The target was the sulfur carrier subunit of bacterial molybdopterin synthase, a small protein that delivers sulfur during molybdenum cofactor synthesis. The binding site combined short stretches of strand with the loops around them, offering exposed backbone, polar side chains and a hydrophobic patch near the C-terminus.

Target sequence: MKLNVLLFGVTKEIIGESPQQIEIQGETVKDLRDHLLNNYSKLSGLNSLMIAVNNEYAENDLQLKESDEIALIPPVSGG

Starting antibody Fv, with heavy (VH) and light (VL) chains: VH: EVKLVESGGGLVKPGGSLKLSCTASGIDVGDTMMSWVRQIPEKRLEWVASIRRKSKIYYPDSVKGRFTISRDNVRNILYLQMSSLRSEDTALYYCARGFKLDYWGQGTLVTVSS VL: DIVMTQAAFSNPVTLGTSASISCRSTKSLLDDDGYTYLYWYLQKPGQSPQLLIYQFSDRYSGVPDRFSSSGSGTDFTLRISRVEAEDVGVYYCAQDLNGRYTFGGGTKLEIK

This is the structural model for those sequences.
Amino acid sequence: MKLNVLLFGVTKEIIGESPQQIEIQGETVKDLRDHLLNNYSKLSGLNSLMIAVNNEYAENDLQLKESDEIALIPPVSGG
Amino acid sequence: EVKLVESGGGLVKPGGSLKLSCTASGIDVGDTMMSWVRQIPEKRLEWVASIRRKSKIYYPDSVKGRFTISRDNVRNILYLQMSSLRSEDTALYYCARGFKLDYWGQGTLVTVSS
Amino acid sequence: DIVMTQAAFSNPVTLGTSASISCRSTKSLLDDDGYTYLYWYLQKPGQSPQLLIYQFSDRYSGVPDRFSSSGSGTDFTLRISRVEAEDVGVYYCAQDLNGRYTFGGGTKLEIK
């Protein structure tokens, strides 16, 4: 499925310009997370990667739609 | 464009009830976290309810058991049913969108007075 | 609940100079995953609150880069460089560490 993904902070340096069109195999937030970690090894250097869907933090089992607004929010340590 | 419009405020006696509405456009209230936040005039903001995906609902202790948040996803309206109202519930009540609270309505005034 | 504390007034500033607004929390807003659940809002006279900063230091869309956030754990500062007349209002910090919001009492920015 093809997803439109908003990138913030260091994710722009790792992945590219925001928004980014990202094609995944699968349909859940976990599938998106696994795709990102497999294709962008520098993301594994983050403590975590928060995924928000439609302005709410998303659990891994959430089903995605191609129309969803998806944001990747990396942690920002203390400033 | 996201727009939130609150209504249903007014004057009510202690122990009374009111139901507030927040009519939304530009978003679907069922697809995002929605919240009610109140402001005592010239004073601090206080969060009073949130409804999340799968209709998970959260309240602070100050209103738990007295206030009920709900939504009608077909009409795209967020509600706050208030009961057992007290003078300290007097405030301007806003609805707000998402975990960031990034869109606020203009508020509806609730006055609880003898 | 986590108490957020702000002074009611900033020191008055001259237009074009910098202002700083402080906020303290009774508990660290930093979680185990490295996220700091701090927000800044501006309420201009006669308006609803508007989001400036979320997740400690991320500027909301359309917010100028003269607004910045700094601090750590329990002590936070919103910095406004080159203060303009439209920056007048009350600035609130807030947190949602456990999904339960609390707000500071607000700091009024005053222009000399």
């Amino acid at each position: 499925m093809k997803l439109n993904v908003l990138l913030f902070g260091v994710t722009k340096e790792i992945i590219g310009e925001s928004p980014q069109q990202i094609e995944i195999q699968g349909e859940t937030v976990k599938d998106l997370r696994d795709h990102l970690l497999n294709n962008y090894s520098k993301l594994s250097g983050l403590n975590s990667l928060m995924i928000a869907v439609n302005n709410e933090y998303a659990e891994n089992d959430l089903q995605l739609k191609e129309s969803d607004e998806i944001a990747l929010i990396p942690p920002v340590s203390g400033g | 464009e996201v727009k939130l419009v609150e209504s249903g405020g007014g004057l009510v006696k202690p122990g009374g009830s009111l139901k507030l509405s927040c009519t939304a456009s530009g978003i679907d209230v069922g697809d995002t976290m929605m919240s009610w936040v109140r402001q005592i005039p010239e004073k601090r903001l206080e969060w009073v309810a949130s409804i999340r995906r799968k209709s998970k609902i959260y309240y602070p202790d100050s209103v738990k058991g007295r206030f009920t948040i709900s939504r009608d996803n077909v009409r795209n309206i967020l509600y706050l049913q208030m009961s057992s109202l007290r003078s300290e519930d007097t405030a301007l009540y806003y609805c707000a969108r998402g975990f960031k609270l990034d869109y606020w309505g203009q508020g509806t005034l609730v006055t609880v007075s003898s | 609940d986590i108490v957020m504390t702000q002074a009611a007034f900033s020191n008055p500033v001259t237009l074009g100079t910098s202002a700083s607004i402080s906020c303290r929390s009774t508990k660290s807003l930093l979680d185990d995953d490295g996220y700091t659940y701090l927000y800044w809002y501006l309420q201009k006279p006669g308006q609803s609150p508007q989001l400036l900063i979320y997740q400690f230091s991320d500027r909301y869309s359309g917010v100028p880069d003269r607004f910045s956030s700094s601090g750590s754990g329990t002590d936070f500062t919103l910095r406004i460089s080159r203060v303009e007349a439209e920056d007048v209002g009350v600035y609130y910090c807030a947190q949602d560490l456990n999904g339960r919001y609390t707000f500071g009492g607000g700091t009024k920015l005053e222009i000399k």

Residues are numbered sequentially along each chain, not by an antibody scheme. All structures were computed, and every statement about binding is a prediction drawn from a modelled interface, not a measurement.

In the starting design, the heavy chain gathered around target N54, N55, E56 and Y57, while the light chain lay against target S48, M50 and I73 to P75. Each variant was built on the best design so far, called the reference, and compared with it.

The first variant, heavy R53Y/light Y37G, was predicted to diminish binding. Heavy R53 in CDR-H2 had hydrogen bonded to the backbone of target V53, E56 and Y57, formed a salt bridge with E56 and leaned against L62. Light Y37 in CDR-L1 had rested on target M50. Tyrosine lacks arginine's charge and glycine has no side chain, so either change could have hurt. The variant had no reliable pose from which to judge.

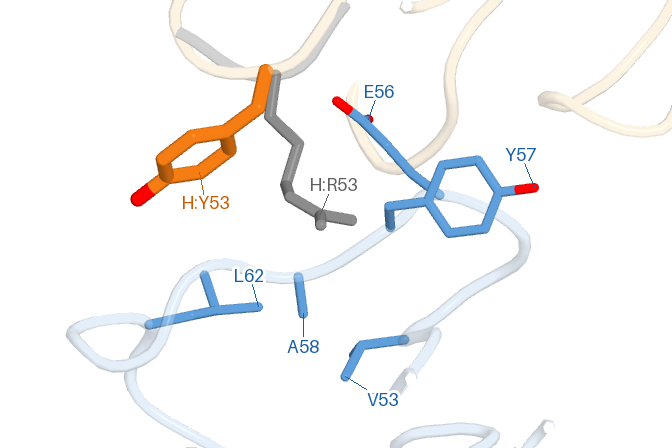
Heavy R53Y laid onto the reference pose near target V53, E56, Y57 and L62, with the old side chain gray, the new one orange and target residues blue. These views use one predicted model apiece and draw its polar contacts as dashes; a bond that most other predictions lack is treated as absent in the text.

With heavy D102Q/light S57I, the modelled interface deteriorated. Heavy D102 in CDR-H3 had only grazed target N55, as light S57 in CDR-L2 had grazed target V76. The variant could not be placed with confidence, and such faint contacts did not explain why.

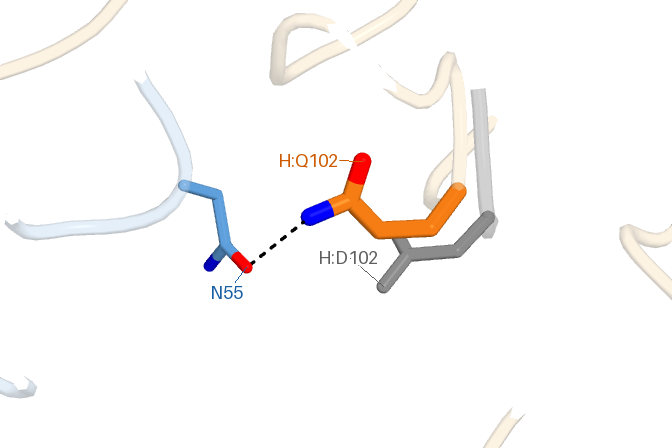
Heavy D102Q beside target N55.

Light Y35F alone was predicted to diminish binding. This CDR-L1 tyrosine had nestled against target M50, I73, P74 and P75 while hydrogen bonding to the backbone of M50 and I73. Phenylalanine kept the ring but dropped the hydroxyl, and the binding mode became uncertain. The hydroxyl probably fixed the ring in place by satisfying backbone groups within an otherwise greasy patch.

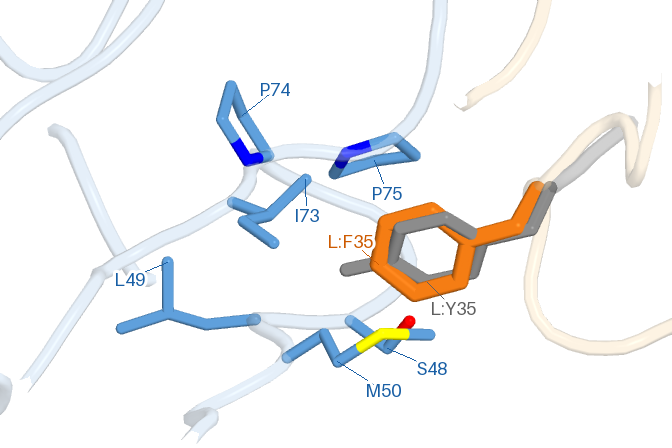
Light Y35F among target M50, I73, P74 and P75.

Heavy G98H made the modelled interface deteriorate. The glycine, in CDR-H3, had made only glancing contact with target N55. No dependable pose emerged, but histidine may have crowded that spot or disfavored a loop shape that glycine allowed.

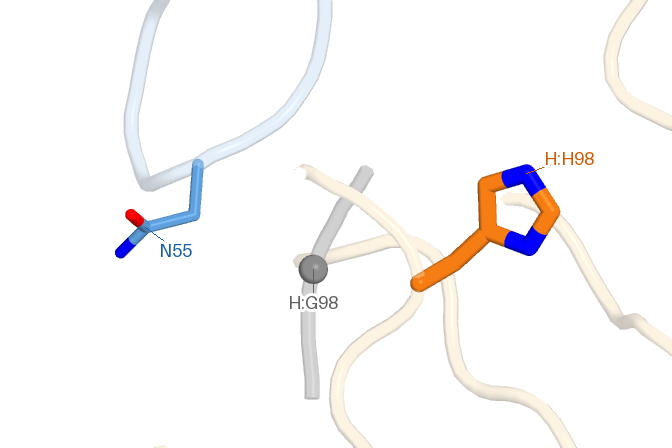
Heavy G98H laid onto the reference pose beside target N55.

The pair heavy T32I/light G34E was predicted to diminish binding. Heavy T32 in CDR-H1 had hydrogen bonded to the backbone of target N54, which an isoleucine side chain cannot do. Light G34 in CDR-L1 had skimmed target N47, P75, V76 and S77, where glutamate would add bulk and charge. The variant's placement was unresolved, and the two effects could not be separated.

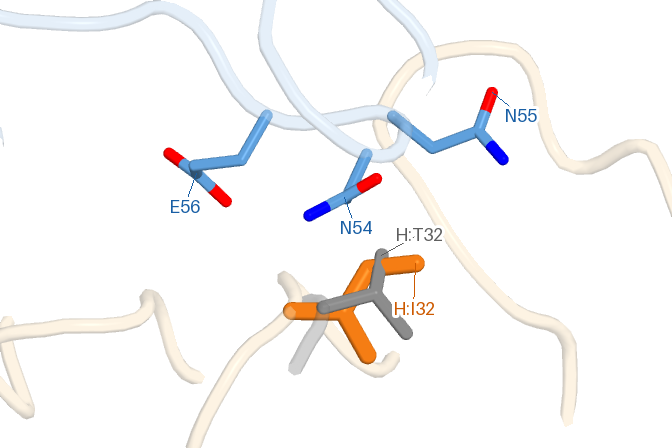
Heavy T32I near target N54, N55 and E56.

The modelled interface deteriorated with heavy R53V, leaving no trustworthy pose. Valine is short and nonpolar, so it could presumably replace neither arginine's hydrogen bonds to the target backbone nor its pairing with target E56.

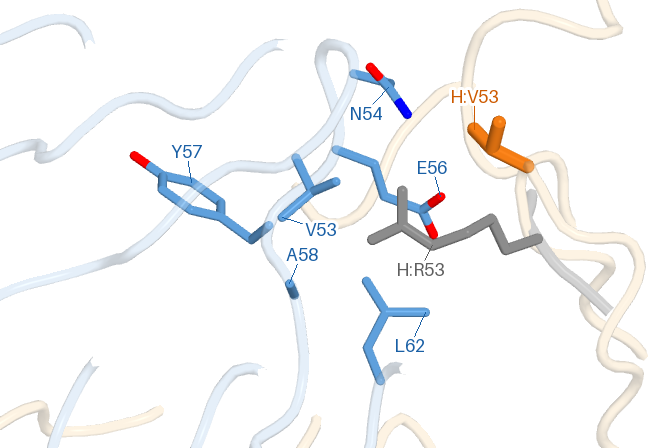
Heavy R53V facing target V53, E56, Y57 and L62.

For heavy R53T, the prediction was again diminished binding, with the pose in doubt. Threonine offered a hydroxyl, but polarity alone did not seem sufficient without arginine's reach and positive charge.

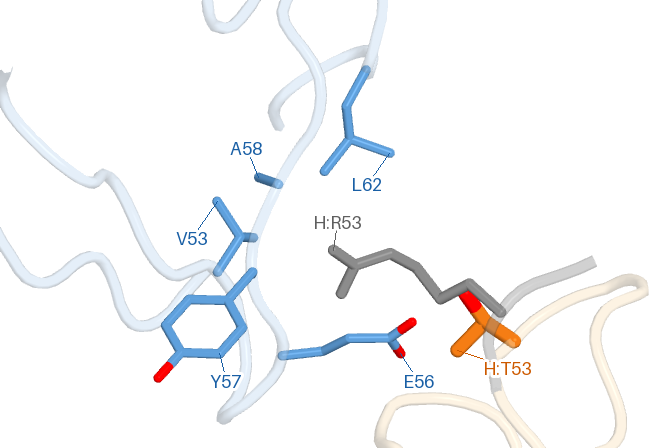
Heavy R53T laid onto the reference pose near target V53, E56, Y57 and L62.

Under heavy T32S/R53I, the modelled interface deteriorated and no clear binding mode remained. Serine retained a hydroxyl that might still have reached target N54, whereas isoleucine removed arginine's polar tip. The earlier single substitutions made heavy position 53 the likelier cause, though serine was never tested alone.

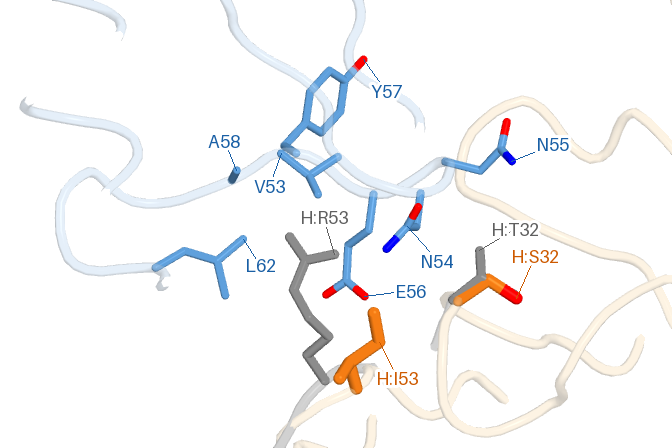
Heavy T32S/R53I laid onto the reference pose near target V53, N54, E56 and Y57.

Light D33K/Y37H, both in CDR-L1, was predicted to boost binding. Light K33 kept the backbone hydrogen bond to target S48, although it no longer lay as closely against that residue as the aspartate had. Light H37 gave up the tyrosine's contact with target M50 and just brushed Y57. The gains appeared on the other chain, where the backbones of heavy F99 and K100 and the side chain of heavy D102 formed new hydrogen bonds to target N55. The Fv may have settled a little differently, but neither substitution could be credited alone. This variant became the reference.

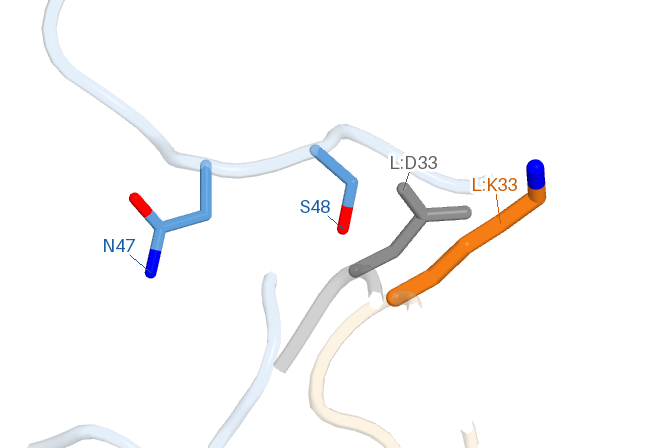
Light D33K beside target N47 and S48.

Heavy D31E, in CDR-H1, was predicted to diminish binding. The aspartate had lain against target N54 and formed a salt bridge with K65, close to the like-charged D68. Glutamate kept both charge interactions but lost the contact with N54. Light F56 gained a contact with target S77, while heavy T32 and the backbones of heavy F99 and K100 lost hydrogen bonds to target N55. The extra methylene plausibly nudged the heavy chain out of its fit.

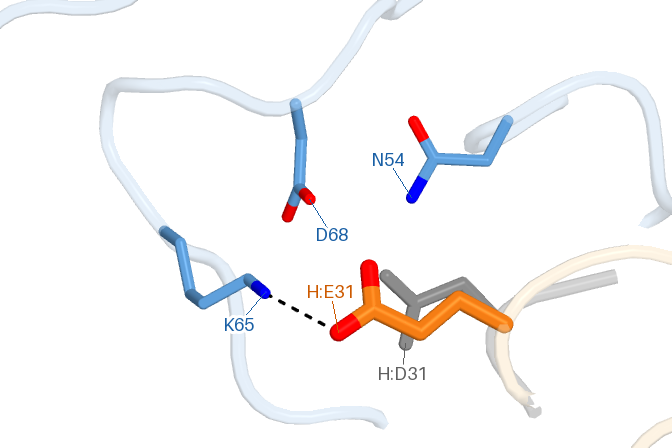
Heavy D31E near target N54, K65 and D68.

With heavy T32Q/R97E, the modelled interface deteriorated and the docking became unreliable. In the reference, heavy T32 had hydrogen bonded to the backbone of target N54 and N55, and heavy R97 in CDR-H3 had sat at the fringe of N55. Glutamine may have been too long for that geometry, or the charge reversal may have unsettled CDR-H3.

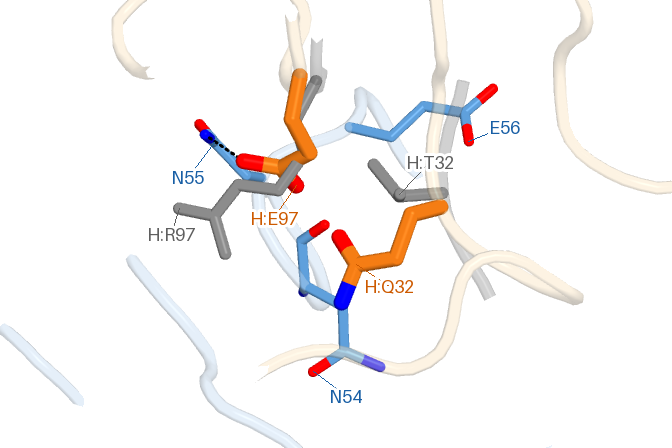
Heavy T32Q/R97E near target N54, N55 and E56.

Heavy R53Y, now on its own, was predicted to diminish binding sharply. No convincing pose remained once the arginine's network around target V53, E56 and Y57 was removed. Even a large side chain able to hydrogen bond apparently could not stand in for a flexible, positively charged one.

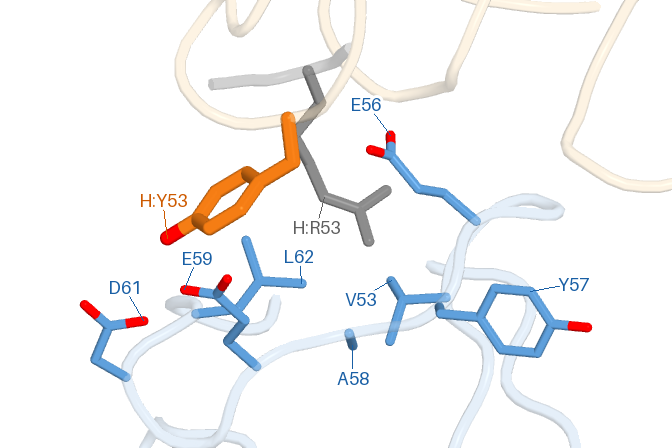
Heavy R53Y facing target V53, E56, Y57 and L62.

The modelled interface improved greatly with light D58Y in CDR-L2. The aspartate had hardly reached target I73 and V76. Tyrosine pressed against both, extended to F8 and hydrogen bonded to the backbone of P74. Replacing a charge beside a hydrophobic patch with an aromatic ring probably drove the gain. Elsewhere, the recently gained backbone hydrogen bonds from heavy F99 and K100 to target N55 disappeared, but the K100 side chain formed one, and heavy D31 no longer sat close to target D68. The substitution joined the reference.

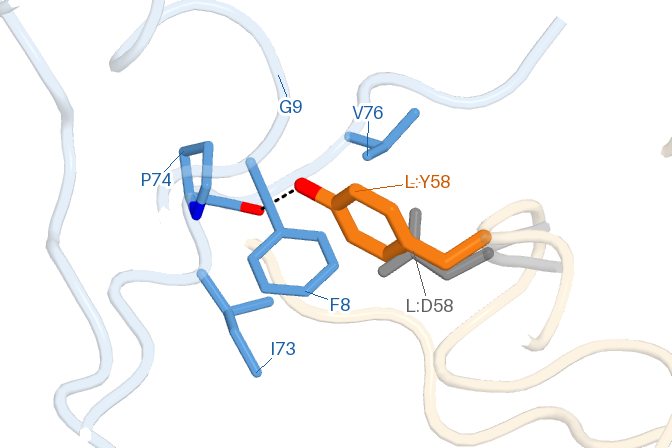
Light D58Y among target F8, I73, P74 and V76.

Light D96E, in CDR-L3, was predicted to boost binding. The aspartate had made no consistent contact with the target, whereas glutamate lay against target Y57 and hydrogen bonded to it. Here an extra methylene seemed to supply missing reach, unlike at heavy position 31, where aspartate already met its partner. This substitution was also carried forward.

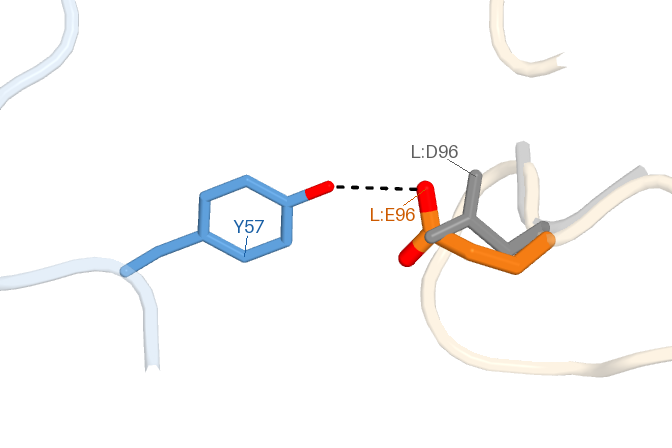
Light D96E beside target Y57.

Heavy F99Y left the modelled interface essentially unchanged. Both residues at this CDR-H3 position made a backbone-to-backbone hydrogen bond with target N55 and lay across N55, E56 and Y57. The added hydroxyl found no new partner, and the reference kept phenylalanine.

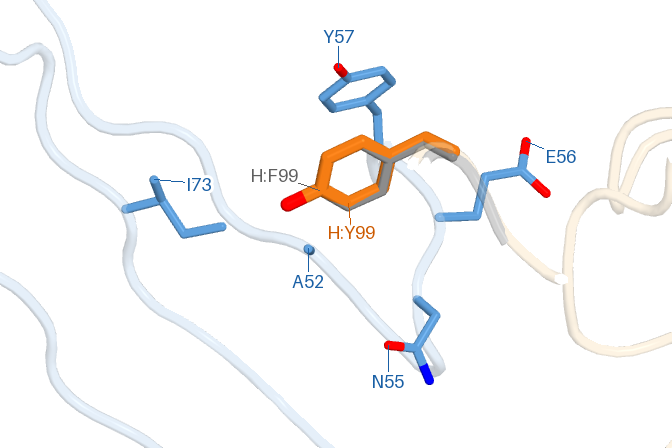
Heavy F99Y against target N55, E56 and Y57.

The best design carried light D33K/Y37H/D58Y/D96E with the heavy chain unchanged. Its interface was modelled with confidence, and it was predicted to bind far better than the starting design.

Final sequences: VH: EVKLVESGGGLVKPGGSLKLSCTASGIDVGDTMMSWVRQIPEKRLEWVASIRRKSKIYYPDSVKGRFTISRDNVRNILYLQMSSLRSEDTALYYCARGFKLDYWGQGTLVTVSS VL: DIVMTQAAFSNPVTLGTSASISCRSTKSLLDDKGYTHLYWYLQKPGQSPQLLIYQFSYRYSGVPDRFSSSGSGTDFTLRISRVEAEDVGVYYCAQELNGRYTFGGGTKLEIK

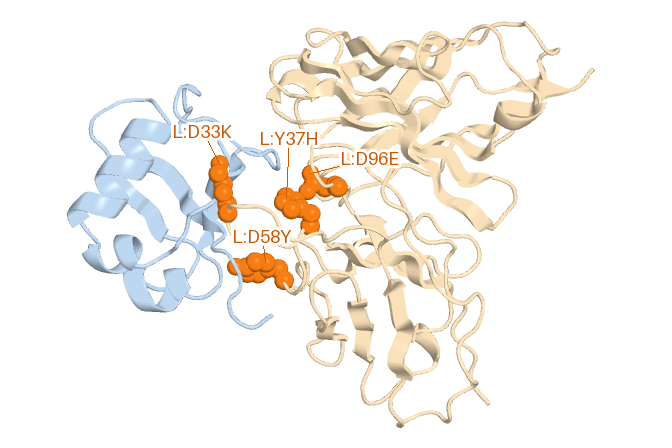
The final complex, with the target pale blue, the binder pale orange and side chains that differ from the start shown as orange spheres.

Overall, the predictions favored a binder that engaged two neighboring surfaces. At the polar stretch from target V53 to Y57, they favored arginine at heavy 53 to hydrogen bond with the backbone, and an aromatic ring at heavy 99, either phenylalanine or tyrosine. Aspartate at heavy 31 suited target N54 and K65, and the small polar heavy T32 bonded to the N54 backbone, though it was never changed alone. Glutamate at light 96 joined light Y39 and Q55 in hydrogen bonding to target Y57.

At the hydrophobic surface formed by target F8, M50 and I73 to V76, the predictions favored tyrosines at light 35 and 58, each combining ring contact with a hydrogen bond to the target backbone. Light K33 and H37 were favored as a pair. The changes to avoid were replacing heavy R53, removing the hydroxyl of light Y35, lengthening heavy D31 and putting a bulky residue such as histidine at heavy G98.